Editing a helical minibinder against a Caldilineaceae NUDIX protein

An aspartate on a strand places a negative charge amid the largely nonpolar side chains of this site, which belongs to a NUDIX domain-containing protein from Caldilineaceae. The binder is a 73-residue minibinder. Its structures and binding effects, however plausible, are computed and not measured.

Target sequence: MLADPRVRVISIAAISRPNDGAILAMRCYDPARSLVFYRPLGGAVEFGESTAETVRRELLEEIDREVIVGRRLGVLENVFVYDGRPGHEIIFVWQADFADAAAYLEETFTYQEDSGLSGDAIWVYPDKLASQGIPLFPTGLTELLKRR

Starting binder: MLDEDDGELDEDGMTRAGRKREKMIILLMAIVTIAYRQLYAELGDEFPEEFEEVDELHEKIMEILKEELEALN

That aspartate, target Asp97, forms a salt bridge with Arg37 on the binder's first helix. To one side, binder Ile26, Leu27, Ala30 and Ile34 cover a target helix bearing Ala101, Tyr104 and Leu105, while binder Met29, Thr33 and Met62 meet the target's Pro18 and Asn19 loop. To the other, binder Tyr40 rests on target Gly70 and Arg71. Each variant is made from the working design, the best so far.

1. Ile31Thr with Tyr40Asp is favored by the calculation. Binder Tyr40 lay against target Gly70 and Arg71; the aspartate gives Arg71 a salt bridge and a backbone hydrogen bond, while binder Asp55 loses its bridge to that arginine. Position 31 only grazes target Ala101 in both forms. Charge pairing may contribute, but neither edit is isolated. Both enter the working design.

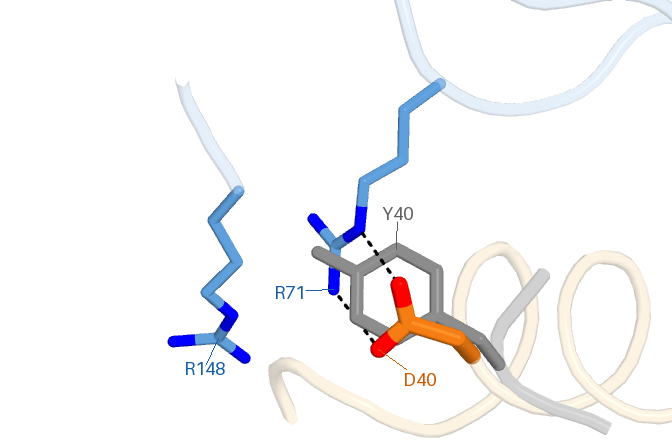
Tyr40Asp is shown with target Arg71 and Arg148 in blue, the old side chain gray and the new orange, with the old binder laid onto the new pose. These views use one predicted model apiece and draw its polar contacts as dashes; a bond that most other predictions lack is treated as absent in the text.

2. With Met29Gln and Thr33Val, predicted binding is greatly reduced. These binder positions rested on target Asn19 and Pro18 respectively, and the variant cannot be placed reliably. One edit adds polarity and the other removes a hydroxyl, so either might upset the fit against the loop.

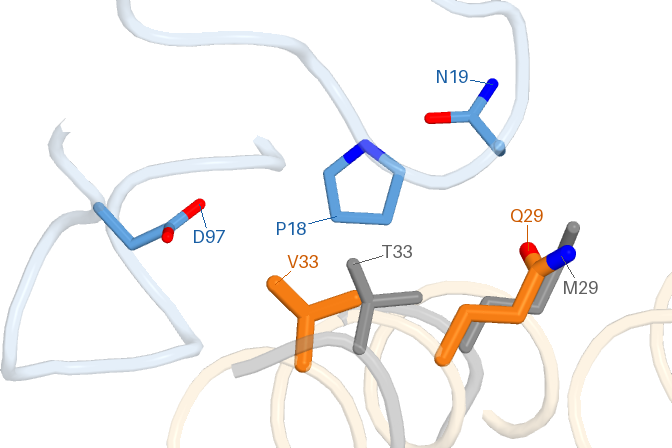
Met29Gln and Thr33Val appear with target Pro18, Asn19 and Asp97.

3. Arg37Leu with Lys66Arg is predicted to be strongly deleterious. Binder Arg37 paired with target Asp97, lay against Gln95 and hydrogen-bonded to the Ser16 backbone, whereas binder Lys66, on the second helix, only skimmed the target loop. No dependable complex emerges, plausibly because leucine can supply neither the charge nor the hydrogen bond.

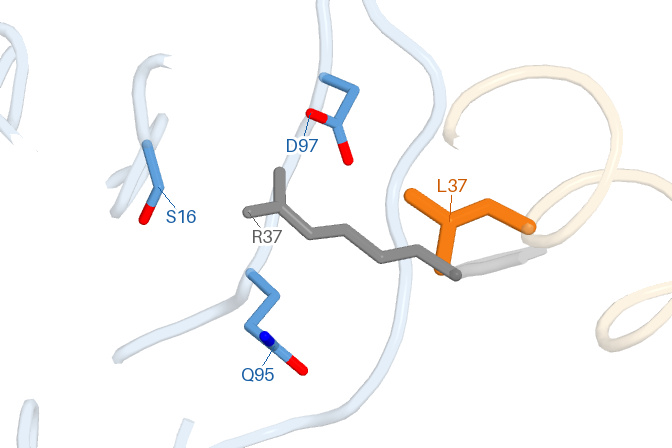
Arg37Leu is shown with target Ser16, Gln95 and Asp97.

4. The calculation disfavors Ala30Gly with Gln38Val. Binder Ala30 sat against target Ala101 and Tyr104, and binder Gln38 against target Ile68; both replacements make only faint contact. Glycine removes a methyl group and, like valine, is a poorer helix former than the residue it replaces, so packing and helix stability may both suffer.

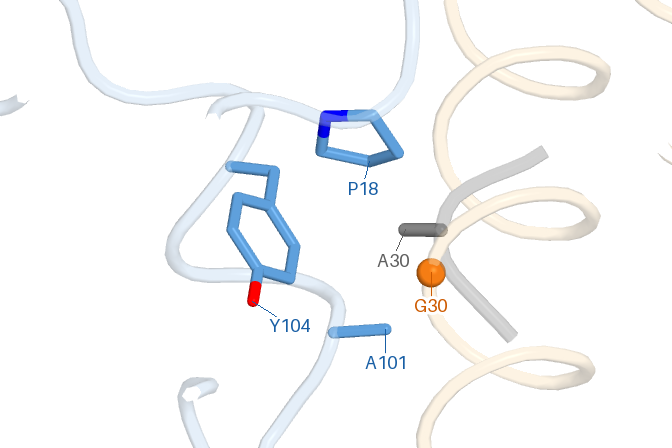
Ala30Gly is shown with target Pro18, Ala101 and Tyr104.

5. Met29His with Arg37Ser sharply reduces predicted binding. Histidine keeps the contact with target Asn19 and adds Pro18. Serine hydrogen-bonds to target Asp97 but gives up the salt bridge and the bond to Ser16, suggesting that a short neutral donor is a poor substitute for arginine.

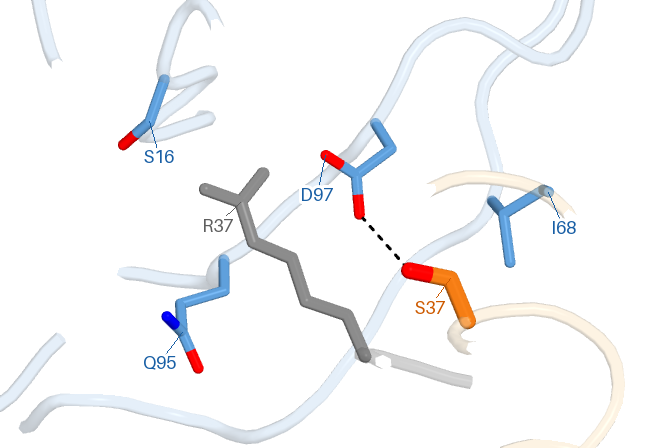
Arg37Ser appears with target Ser16, Ile68, Gln95 and Asp97.

6. Lys20Glu with Asp40Glu leaves predicted binding essentially unchanged, and the working design stays. Binder position 20 makes no lasting contact either way. Glu40 loses the aspartate's interactions with target Arg71 at little apparent cost, so that salt bridge may not be what drove the gain in variant 1.

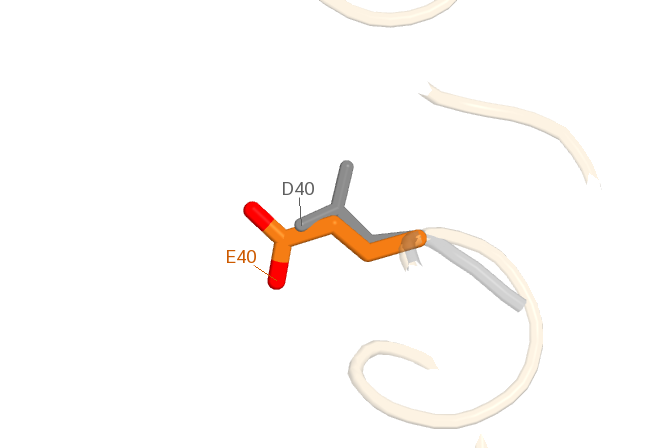
Asp40Glu is shown with the old binder laid onto the new pose and no target residue near enough to draw.

7. Arg37Leu with Gln38Asp is heavily disfavored by the calculation. The original side chains engaged target Asp97 and Ile68 respectively, and the variant finds no trustworthy placement. Removing a positive charge and adding a negative one near Asp97 may be repulsive, though the Arg37Leu shared with variant 3 could be enough.

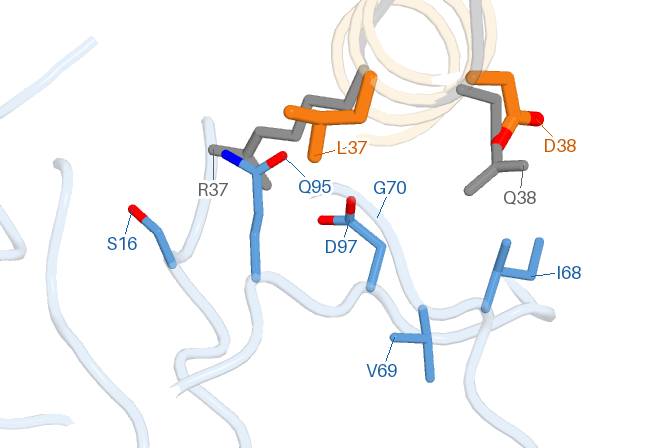
Arg37Leu and Gln38Asp, laid onto the earlier design's pose, appear with target residues including Ser16, Ile68, Gln95 and Asp97.

8. Leu27Asn with Arg37Phe is predicted to be highly deleterious. Binder Leu27 covered target Ala101, Ala102 and Leu105, a nonpolar patch probably ill suited to asparagine, and phenylalanine cannot reproduce arginine's pairing with target Asp97. The modelled arrangement is too uncertain to show new contacts.

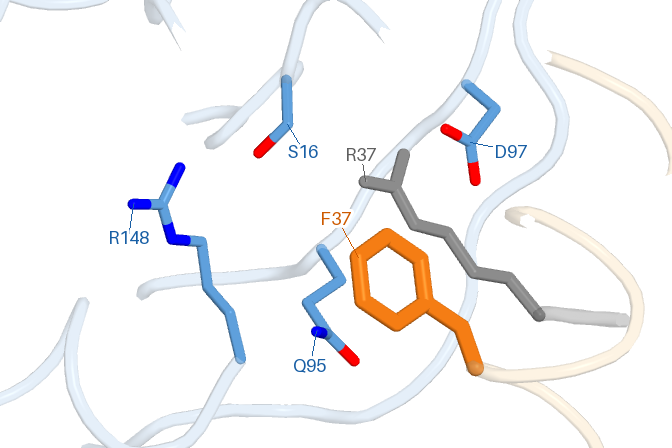
Arg37Phe is shown with target Ser16, Gln95, Asp97 and Arg148.

9. For Met29Val with Ala41Tyr, predicted binding is reduced. Valine touches target Pro18 as well as Asn19, and tyrosine extends position 41's reach from target Gly70 to Arg71. Binder Met62, however, leaves Pro18. That loss may matter, but the contacts do not clearly explain the result.

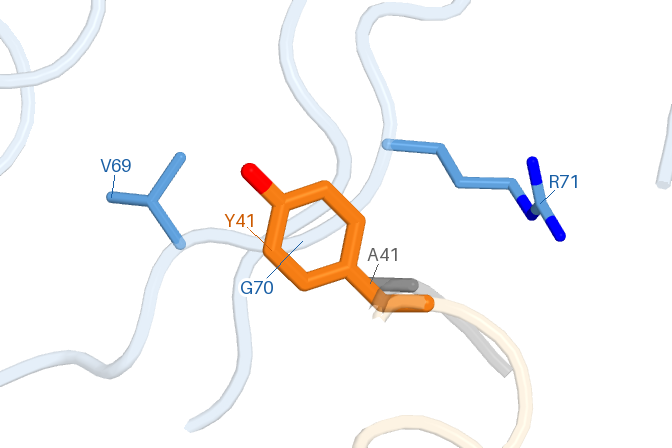
Ala41Tyr appears with target Val69, Gly70 and Arg71.

10. Ile26Val with Thr31Gly is disfavored by the calculation. The shorter valine keeps target Leu105 but no longer reaches Asn19, and glycine loses threonine's glancing contact with target Ala101. Thinner packing or a more flexible binder helix could account for the decline.

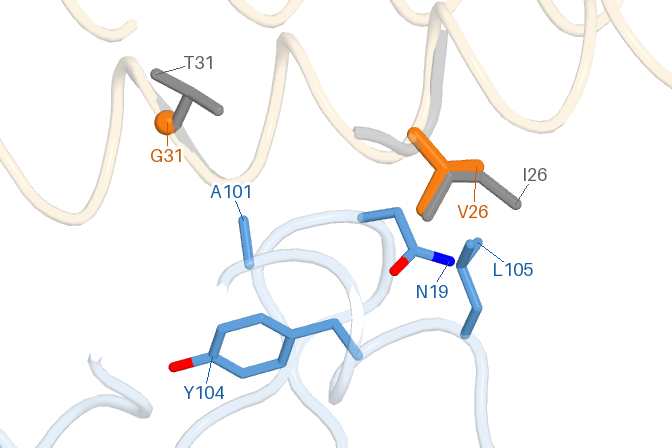
Ile26Val and Thr31Gly are shown with target Asn19, Ala101, Tyr104 and Leu105.

11. Combining Met29Val and Ile34Phe greatly reduces predicted binding. Binder Met29 touched target Asn19, and binder Ile34 fitted among target Asp97, Ala101 and Tyr104; now the binder has no reliable position. Since Met29Val still allowed a complex in variant 9, the bulky ring is the likelier cause.

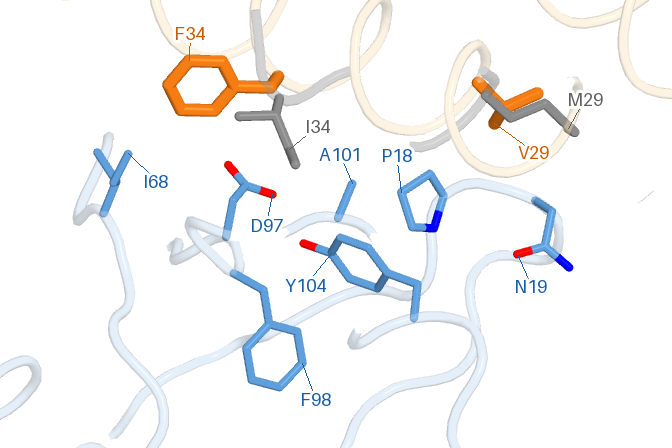
Ile34Phe and Met29Val appear with target residues including Asn19, Asp97, Ala101 and Tyr104.

12. Leu2Asp, Leu27Val and Asn73Gln together are predicted to be beneficial, and all join the working design. Valine retains target Leu105 while giving up leucine's contacts with Ala101 and Ala102. Binder positions 2 and 73 lie in terminal loops without lasting target contact. The contacts leave the gain unexplained, but a smaller nonpolar residue is evidently tolerated at 27.

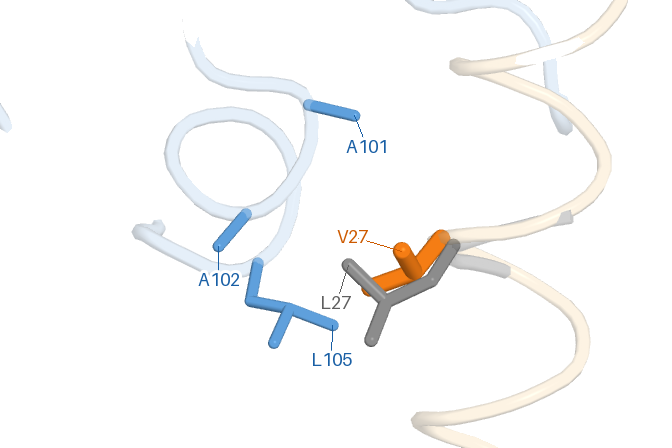
Leu27Val is shown with target Ala101, Ala102 and Leu105.

13. Ile34Met with Leu69Gly is strongly disfavored by the calculation. Methionine keeps target Asp97 and Ala101 and adds Ala99, while position 69 loses only a marginal contact with target Asn19. These small shifts hardly explain the drop. Glycine may destabilize the binder's second helix, or methionine may fit less snugly than isoleucine.

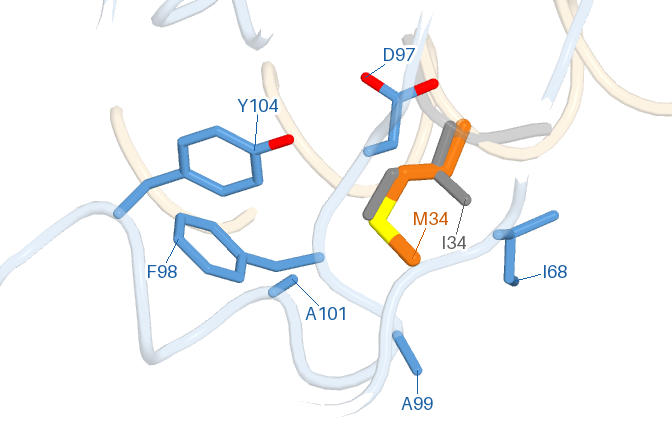
Ile34Met appears with target residues including Asp97, Ala99, Ala101 and Tyr104.

14. With Ile26Arg, Val27Ala and Met62Gln, predicted binding falls steeply. Binder Ile26 and Val27 shared target Leu105, and binder Met62 lay on target Pro18. Each edit shrinks a nonpolar side chain or makes it polar, which may be why no credible complex is found.

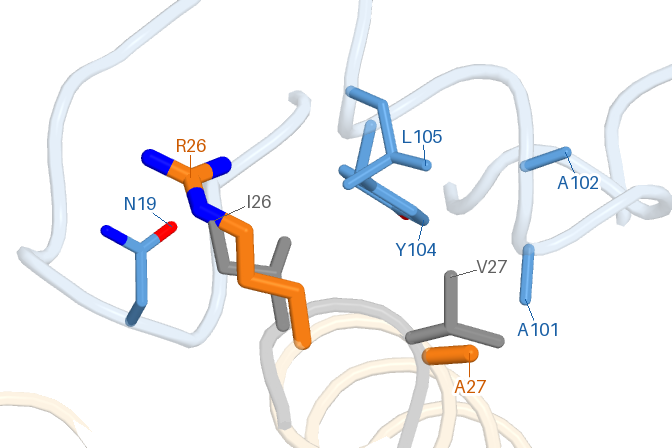
Ile26Arg and Val27Ala are shown with target Asn19, Ala101, Ala102, Tyr104 and Leu105.

15. Ile26Asn with Gly44Ala is predicted to be severely deleterious. Binder Ile26 spanned target Asn19, Tyr104 and Leu105; asparagine offers only a hydrogen bond to Asn19. Position 44 stays at the fringe of target Arg71, so the likely lesson is that a polar bond does not repay the lost nonpolar contact.

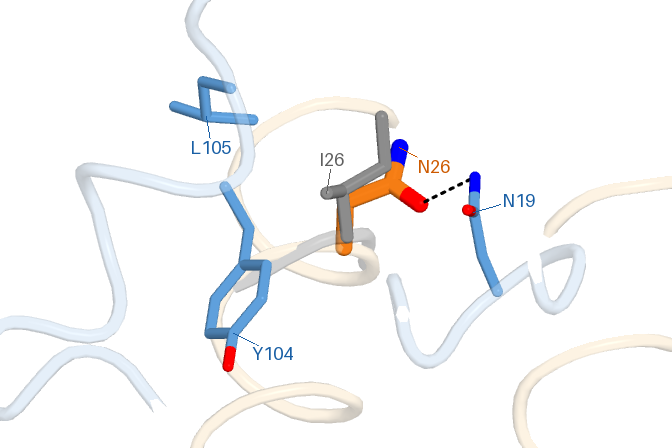
Ile26Asn appears with target Asn19, Tyr104 and Leu105.

16. Lys23Glu with Gln38Ala improves predicted binding, and both edits pass into the working design. Binder position 23 still leans on target Leu105, and position 38 still just brushes target Ile68, so the contacts offer no explanation. Alanine's preference for helices or the altered charge may help.

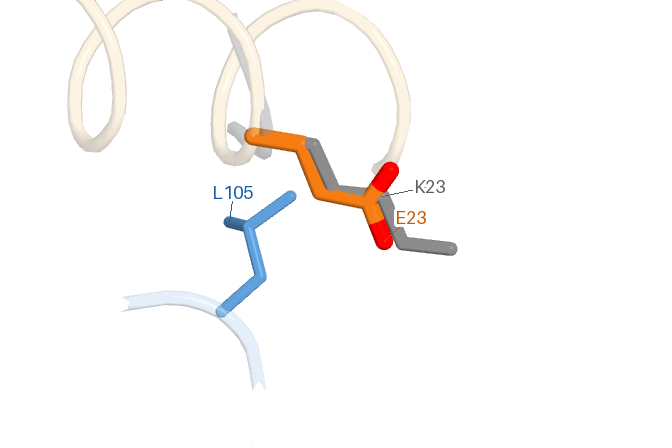
Lys23Glu is shown with target Leu105.

17. Ile26Trp, Ala30His and Arg37Asn are together strongly disfavored by the calculation. The enlarged residues keep their partners, but binder Glu23 and Val27 lose target Leu105 and binder Ile34 loses target Ala101, as though the bulk props the helices apart. Asparagine also trades the salt bridge with target Asp97 for a hydrogen bond.

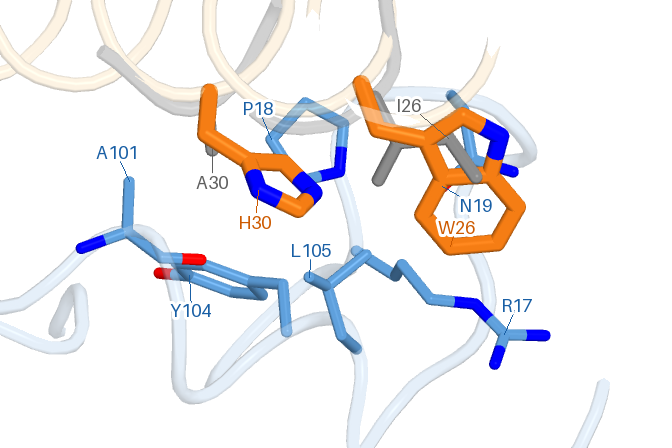
Ala30His and Ile26Trp appear with target residues including Asn19, Ala101, Tyr104 and Leu105.

18. For Met29Arg, Thr33Val and Ile34His, predicted binding is greatly reduced. Binder Met29 and Thr33 covered target Pro18, and binder Ile34 met target Asp97, Ala101 and Tyr104. Arginine and histidine may be too polar for these places, but the variant's placement is uncertain and the edits cannot be separated.

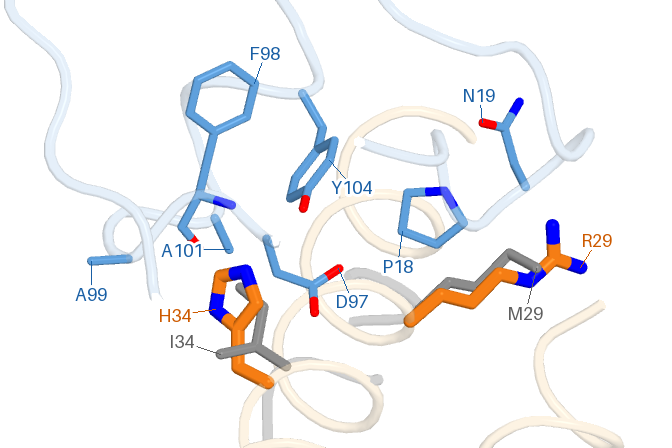
Ile34His and Met29Arg are shown with target residues including Pro18, Asn19, Asp97 and Tyr104.

The best design is variant 16, whose modelled interface is confident and whose predicted binding is greatly improved over the start. It carries Leu2Asp, Lys23Glu, Leu27Val, Ile31Thr, Gln38Ala, Tyr40Asp and Asn73Gln.

Final binder: MDDEDDGELDEDGMTRAGRKREEMIIVLMATVTIAYRALDAELGDEFPEEFEEVDELHEKIMEILKEELEALQ

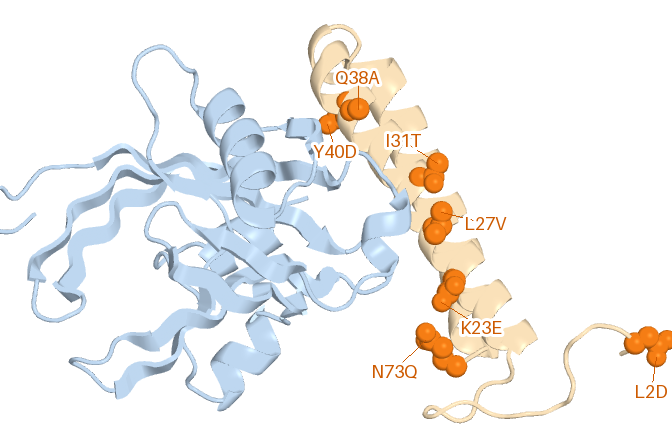
The final complex shows the target in pale blue and the binder in pale orange, with side chains that differ from the start as orange spheres.

The predictions favor a binder helix that presents Arg37 to target Asp97: every variant replacing it fares far worse, although each carries other edits too. Against the target helix they favor compact nonpolar binder side chains, namely Ile26, valine or leucine at 27, Ala30 and Ile34. Binder Met29, Thr33 and Met62 are best retained against the target's Pro18 loop. Near target Arg71, acidic residues are compatible, and binder Asp40 and Asp45 both pair with it in the final model, though the bridge from position 40 appears dispensable.

The calculation disfavors variants that put bulky rings at binder positions 30, 34 or 41, polar residues at 26, 27 or 29, or new glycines in the helices. The favored variants preserve the central contacts and adjust the residues around them.